# Designing a minibinder against a Photobacterium sigma factor

The site on this RNA polymerase sigma factor from Photobacterium mixes greasy and charged surfaces. Leucines, isoleucines and a phenylalanine lie among lysines and acidic residues, partly on helices and partly on loops. A binder has to cover the nonpolar groups without shutting neighboring charges away from water or a partner.

The target sequence, possibly one domain of the protein, is: MNILNNGLLNESDLICFFQKNRIKRNEIFSLLIKPYWSSLYSRCMYRINDRSSIDDVVQDVLLRIYQALPKYFHKGMFKTWIYTIADNVCYSHLAKKMIYNKKKHFNK

The starting binder, 80 residues with three helices, is: DDDDDDDDDVEIVLLKLKIILAIRPVPQDDALRELAADLRREARAEFRGLSRRQRRRVARAHRREARRHGLEPIDLDDLD

Folding the sequences together gives this model.
């Protein structure tokens, strides 16, 4: 149930609050991300396809969004922006996994 | 002391009031209830620090926003 989509509060309000207020950033970030949580998880799981890594990958995605959000200024592109971050984290994770597998085989 | 500072102070209070309005129908979520209580406390302190002109701007804009959405405005006398 998406209770914060009652038509009053929008993404721009939450982004503005996050950028202008260093206090309560974690709480506001949670509200901002909540509508995307399930789709972010599904998007990462589809790409990673590894239950043992997925929680770490999703945590990394959220951290990078959090760290980049103060510099976000592209009106109307927030969904695309967070999905791009998620995809990049997933690709980086897969590339590291491929390098590790090559090293494991080579060392044999 | 400049106009940009006055506008920012009013906008921050209005934004906090708007978030409280959006959370108010969800009393069973403890995390949201605590956020609303914190924002109410912060908005109270900030509203009390505003000039008389700024307080009127907050009241007018907040009541207009609440009425536009068919919602009961927050009682600003309880903040003051």
């Amino acid at each position: 149930m998406n209770i914060l989509n009652n038509g009053l509060l929008n993404e721009s309000d939450l982004i503005c609050f996050f950028q202008k207020n260093r206090i309560k950033r974690n709480e506001i970030f949670s509200l901002l991300i909540k509508p995307y949580w399930s789709s972010l998880y599904s998007r990462c799981m589809y790409r990673i396809n590894d239950r043992s890594s997925i929680d770490d990958v999703v945590q990394d995605v959220l951290l990078r969004i959090y760290q980049a959000l103060p510099k976000y200024f592209h009106k109307g592109m927030f969904k695309t922006w967070i999905y791009t971050i998620a995809d990049n984290v997933c690709y980086s994770h897969l590339a590291k996994k491929m390098i590790y597998n090559k090293k494991k085989h080579f060392n044999k | 002391d400049d106009d940009d500072d006055d506008d920012d102070d009013v906008e921050i209070v209005l934004l906090k009031l708007k978030i409280i309005l959006a959370i108010r129908p969800v009393p069973q979520d403890d995390a949201l209830r605590e956020l609303a209580a914190d924002l109410r406390r912060e908005a109270r302190a900030e509203f009390r620090g505003l000039s008389r002109r700024q307080r009127r701007r907050v009241a007018r804009a907040h009541r207009r926003e609440a009425r536009r959405h068919g919602l009961e405005p927050i009682d600003l006398d309880d903040l003051d």

Every structure and effect on binding described here is a prediction model's estimate, and none has been measured. Each mutant is built on the working design, the best one so far, and compared with it. Replacements are always in the binder, and the target's residues are identified as such.

## Helix 2 and the loops

The first mutant carries E46M, at a helix 2 glutamate with no steady target contact. It is less likely to bind, by the model, and the starting sequence remains the working design. The complex has no reliable predicted arrangement, so contacts cannot explain the result.

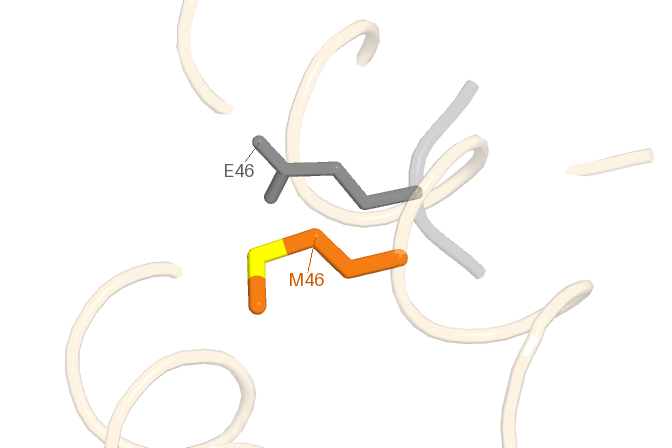
E46M is shown with no target residue near enough to draw, in a scheme that colors old side chains gray, new ones orange and target residues blue. Here and below, any dashes link polar atoms that lie close in one sampled model; a bond that most other predictions lack is treated as absent in the text.

D29F changes an aspartate in the loop between helices 1 and 2, also without a lasting target contact. The replacement is predicted to impair binding and is dropped. The model cannot place this binder with confidence. One possibility is that an exposed loop suits a small charged residue better than an aromatic ring.

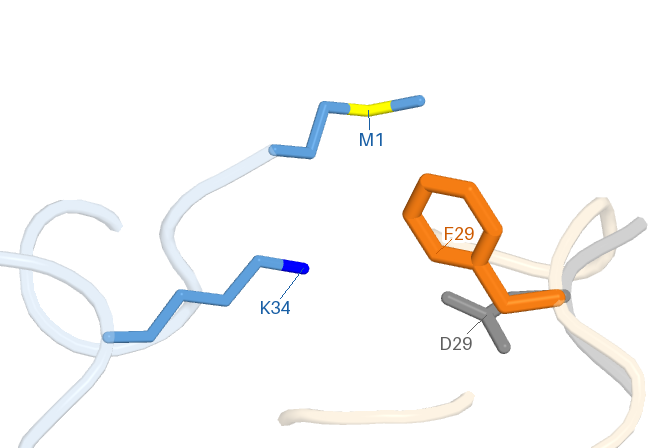
D29F is shown with target residues M1 and K34.

L71V shortens a loop residue just past helix 3 that only grazes target L8. This is computed to be favorable, and V71 enters the working design. The valine packs against target L8, while binder K18, L21 and E65 stop doing so. Elsewhere, binder D8 gains a salt bridge to target K20 and binder V26 reaches target M1. Such scattered changes suggest that the shorter side chain lets the binder settle a little differently.

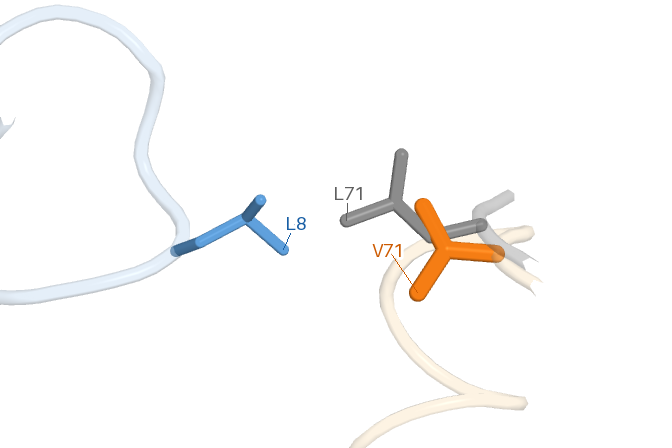
L71V is shown beside target L8.

## Helix 1 and its neighbors

K18I and V26G come together. In helix 1, K18 packs on target L9 and D13 and forms a salt bridge with the latter, while loop residue V26 lies against target M1 and I3. The pair is predicted to be highly damaging and is not kept. No dependable binding pose emerges. Isoleucine cannot pair with an aspartate and glycine has no side chain to pack, so either could be responsible.

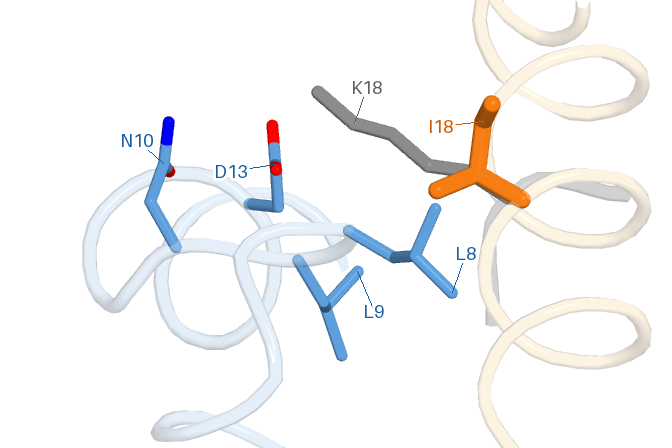
K18I, laid onto the earlier design's pose, is shown with target L8, L9, N10 and D13.

A22I enlarges a helix 1 alanine that packs on target L9 and makes a backbone hydrogen bond to target N6. By the model, this mutant is far less likely to bind, so alanine stays. The placement of the binder becomes uncertain. The helix probably runs so close to the target loop here that a branched side chain has no room.

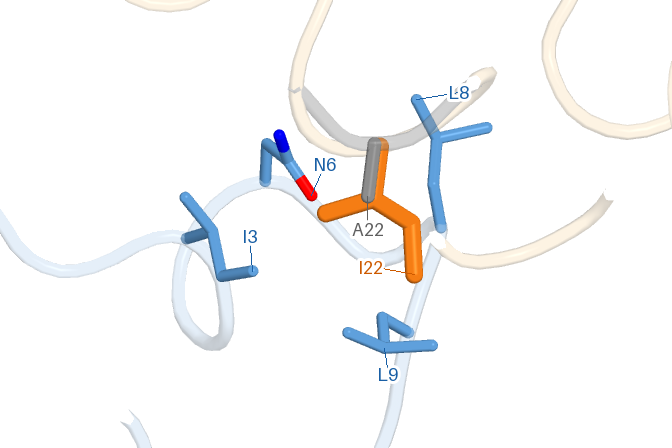
A22I, overlaid on the earlier design's pose, is shown with target I3, N6, L8 and L9.

K16M replaces a helix 1 lysine that rests on target F17. The model predicts improved binding, and M16 is carried forward. Methionine keeps the same contact, while in helix 2 binder E42 gains packing on target I23 and binder L39 loses target F17. The likely advantage is that methionine offers the ring a long, flexible chain without bringing a charge into a nonpolar patch.

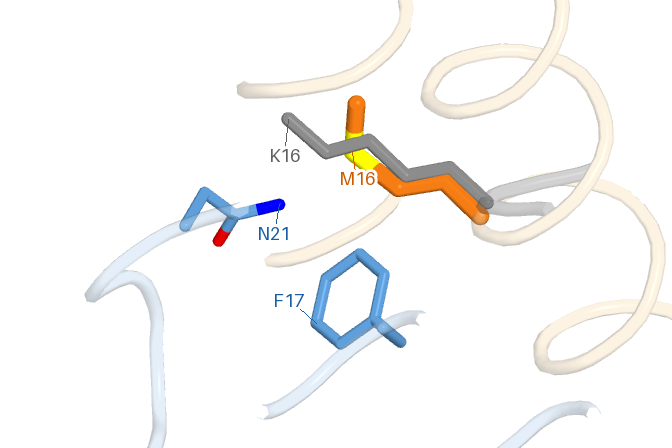
K16M is shown with target F17 and N21.

The next mutant combines K18A with L32I. K18 holds its contact with target L9 and its salt bridge to target D13, whereas L32 in helix 2 merely brushes target L31. The combination is computed to be strongly unfavorable and is discarded. It yields no trustworthy pose. Losing the salt bridge is a plausible cause, but isoleucine's branch near the backbone could also disturb helix 2.

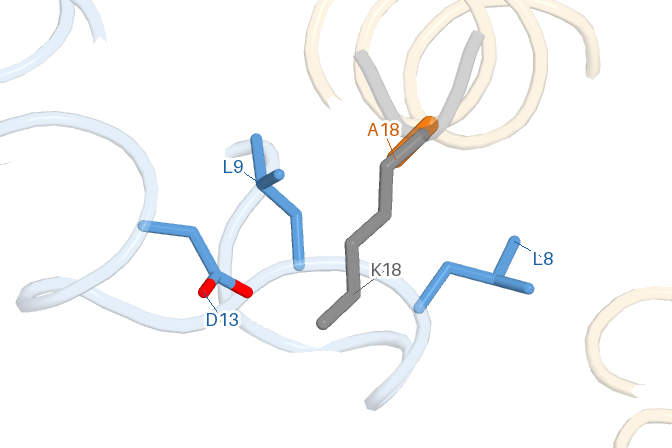
K18A is shown with target L8, L9 and D13.

D8E lengthens a helix 1 residue that forms a salt bridge with target K20, and V26H alters the loop valine, now packed on target I3. Together they are predicted to be tolerated, with no clear gain, so the working design is unchanged. E8 preserves the salt bridge, and H26 packs on target M1 instead. Binder L21 picks up target L8 and binder L32 picks up target I3, while binder A22 loses its hydrogen bond to target N6 and binder V71 leaves target L8. The gains and losses may roughly cancel.

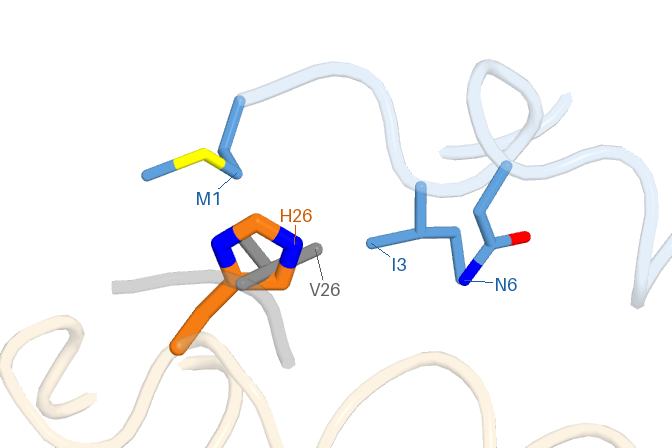
V26H is shown with target M1, I3 and N6.

I12V trims a helix 1 isoleucine that packs on target F17 and K20. The mutant is about as likely to bind, by the model, and I12 is retained. Valine makes only glancing contact with target F17 and N21, which suggests that close packing at this position contributes little.

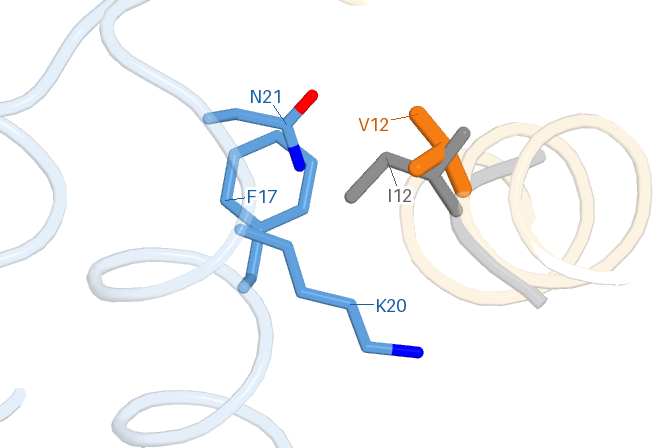
I12V is shown with target F17, K20 and N21.

## Around target L8, D13 and E27

V71W puts tryptophan in place of the loop valine that packs on target L8. It is predicted to be damaging, and valine remains. The ring touches both N6 and L8 of the target, and binder L21 regains target L8, so added contact does not explain the outcome. Since valine outdoes both leucine and tryptophan, this spot appears to suit a compact side chain.

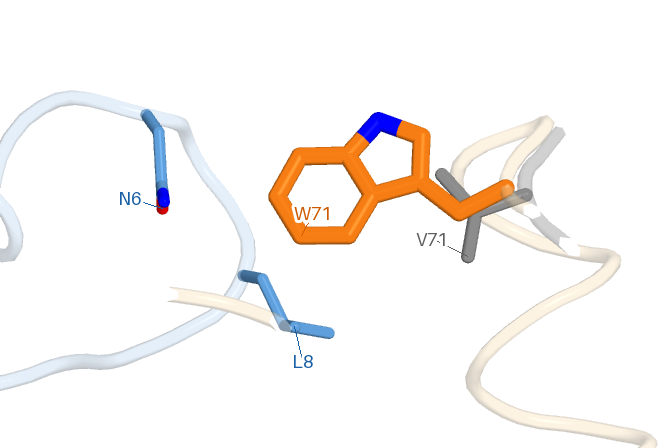
V71W is shown with target N6 and L8.

K18F is paired with L35I. The lysine contacts target L9 and D13, including the salt bridge, and L35 in helix 2 lies across target K24 and E27. These replacements are predicted to impair binding severely and are not adopted. The model finds no convincing way to seat the binder. Phenylalanine would leave target D13 without its partner, but this mutant cannot separate the two effects.

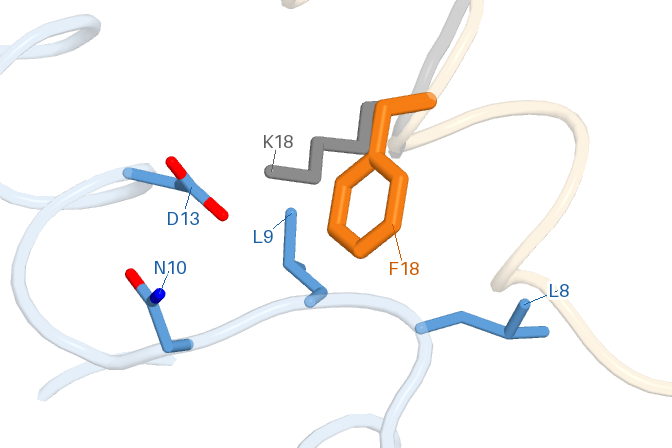
K18F, placed on the earlier design's pose, is shown with target L8, L9, N10 and D13.

L35I is then made alone, changing the same leucine on target K24 and E27. The result is computed to be very unfavorable, so L35 stays. Isoleucine still packs on target E27 but trades target K24 for target L31. The two side chains are isomers, which points to shape: branching next to the backbone may fit this groove or the helix poorly. L35I could therefore account for the previous result without any help from K18F.

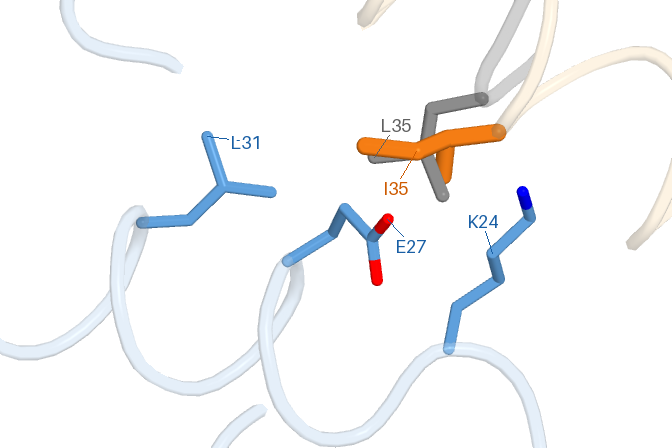
L35I is shown with target K24, E27 and L31.

## Helix 3 and the target's N-terminal loop

P25Q changes a proline at the end of helix 1 that lightly touches target N6 and L8. With it comes E65L, at a helix 3 glutamate that skims target L8. The pair is predicted to be advantageous, and both join the working design. Q25 remains at the fringe of the same target residues, while L65 now packs on target L8. Matching leucine with leucine is an appealing explanation, although removing the proline could also help the backbone.

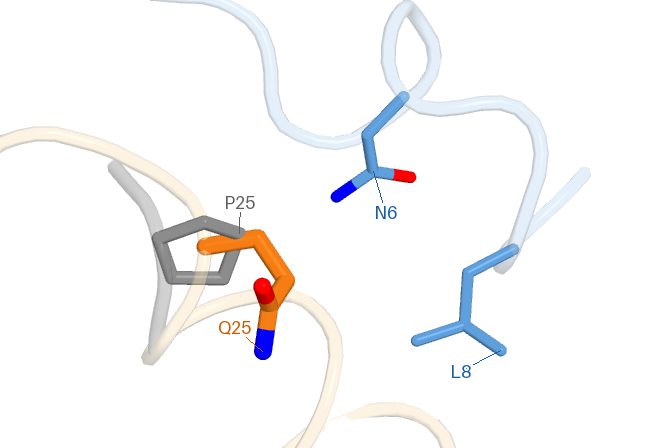
P25Q is shown with target N6 and L8.

P27I replaces a loop proline in faint contact with target M1, and H69R replaces a helix 3 histidine packed on target L8. The model makes this mutant much less likely to bind, and neither replacement is kept. I27 still hardly touches target M1. R69 packs on target G7 and L8 and hydrogen-bonds to the glycine's backbone. Binder L32 gains target L31, but binder L65 loses target L8. Arginine may displace that leucine contact, or the loop may need proline's rigidity.

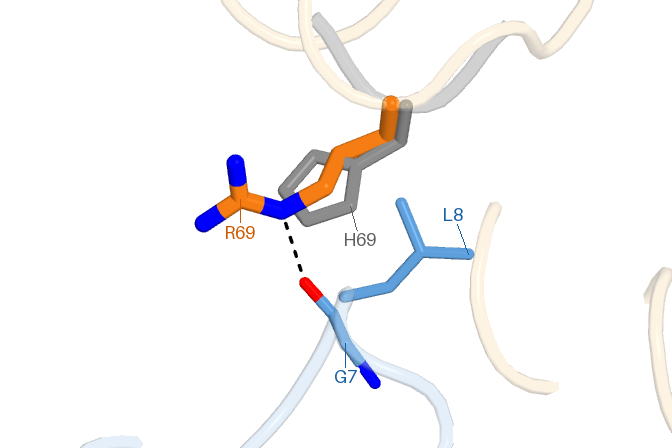
H69R is shown with target G7 and L8.

## The faces of helices 1 and 2

E11Q and K18Y each remove a charge from helix 1. E11 packs against target K20 and forms a salt bridge with it, while K18 does the same with target D13 and also touches target L9. The predicted damage to binding is large, and the working design stands. No pose is predicted with confidence. Neither new residue can form a salt bridge, a likely cost that cannot be assigned to one of them.

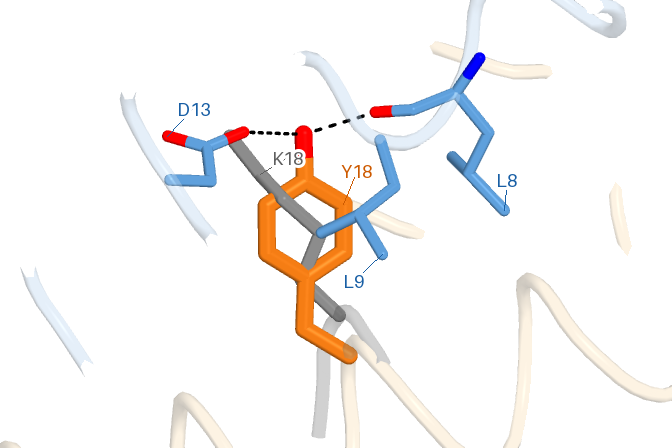
K18Y is shown with target L8, L9 and D13.

E46M is made again, now in a design carrying M16, Q25, L65 and V71, where E46 still has no steady target contact. This time it is predicted to improve binding and is carried forward. M46 makes no steady contact either, but binder M16 now reaches target I23. The effect is presumably indirect, perhaps through packing within the binder. The contrast with the first mutant shows that a replacement's predicted value can depend on the surrounding sequence.

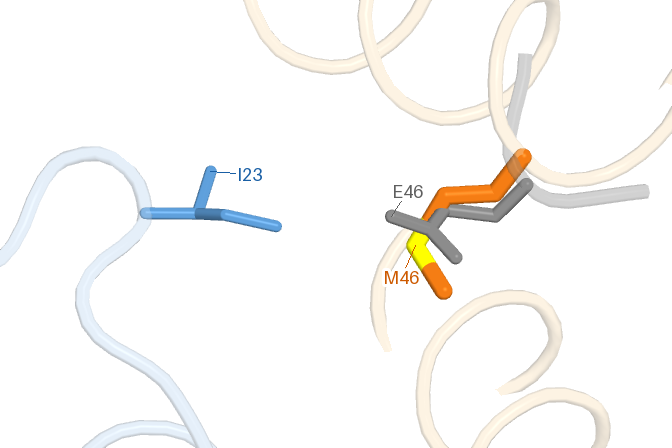
E46M is shown with target I23.

L15H alters a helix 1 leucine that covers target D13, C16 and F17, and L65S alters the helix 3 leucine on target L8. The pair is computed to be unfavorable, so both leucines are retained. H15 touches the same target residues, but S65 has no lasting contact, and binder I12 comes off target K20. Both replacements put polar groups where nonpolar ones were packed, and either may contribute.

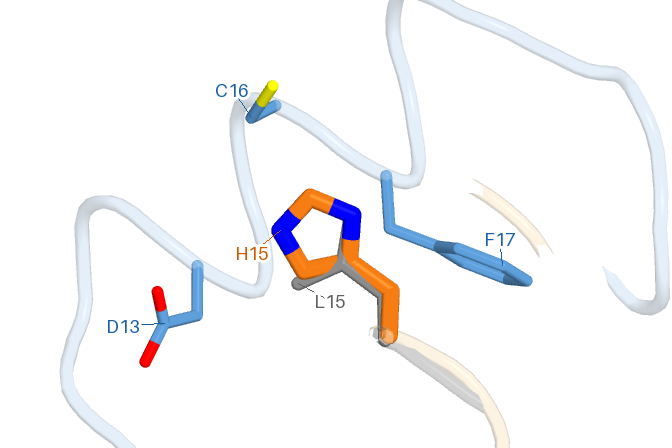
L15H is shown with target D13, C16 and F17.

I12V is repeated in the present working design, where I12 packs only on target K20. Once more it is predicted to be tolerated without benefit, and isoleucine stays. Valine keeps the contact with target K20, so the extra carbon of isoleucine seems to matter little.

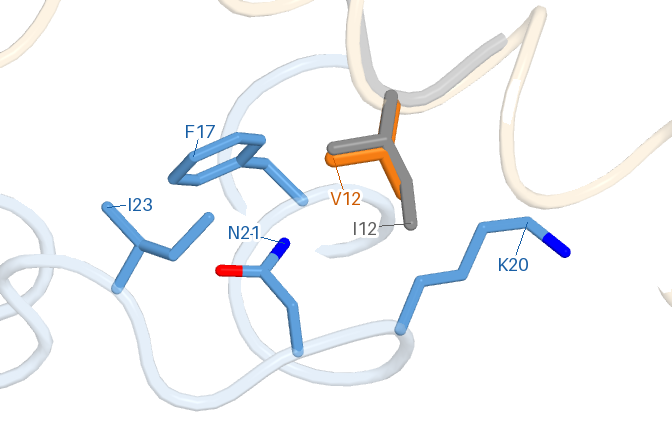
I12V is shown with target F17, K20, N21 and I23.

## What the target asks of a binder

The best design carries K16M, P25Q, E46M, E65L and L71V. By the model it is far more likely to bind than the starting design, and its interface is predicted with confidence.

Its sequence is: DDDDDDDDDVEIVLLMLKIILAIRQVPQDDALRELAADLRREARAMFRGLSRRQRRRVARAHRRLARRHGVEPIDLDDLD

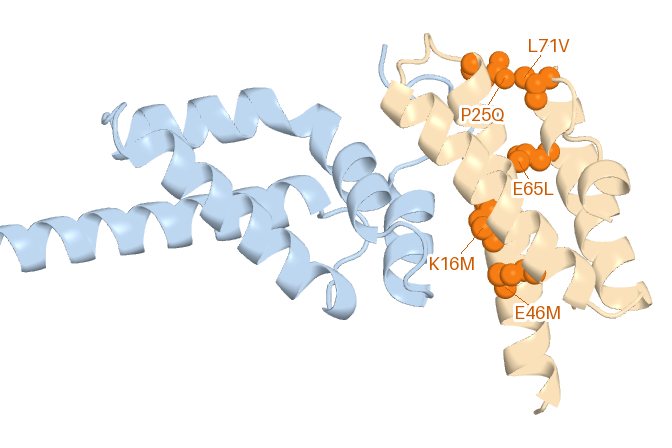
The whole final complex is shown with the target in pale blue, the binder in pale orange and the side chains that differ from the start as orange spheres.

The predictions favor a nonpolar center on helix 1. Binder L15, M16 and I19 gather around target F17, with I19 also reaching target L9 and L14. Binder A22 sits against target L9, where a small side chain is preferred, while position 12 accepts isoleucine or valine.

Complementary charges border this center: binder D8 and E11 pair with target K20, binder K18 with target D13, and binder D38 with target K24. Every mutant lacking K18 is predicted to be far worse, which argues for keeping it, though it is never replaced alone.

On helix 2, the predictions favor leucine at position 35, against target K24, E27 and L31, and binder E42 adds packing on target I23. At the target's N-terminal loop, binder V26 covers target M1 and I3, and binder L65 and H69 cover target L8. A compact V71 and, in the later background, M46 are also favored, although neither holds a steady target contact in the final complex.

The clearest things to avoid, by the model, are isoleucine at binder positions 22 and 35 and large aromatic rings at 29 and 71. Paired replacements also caution against removing the helix 1 salt bridges or making positions 15 and 65 polar.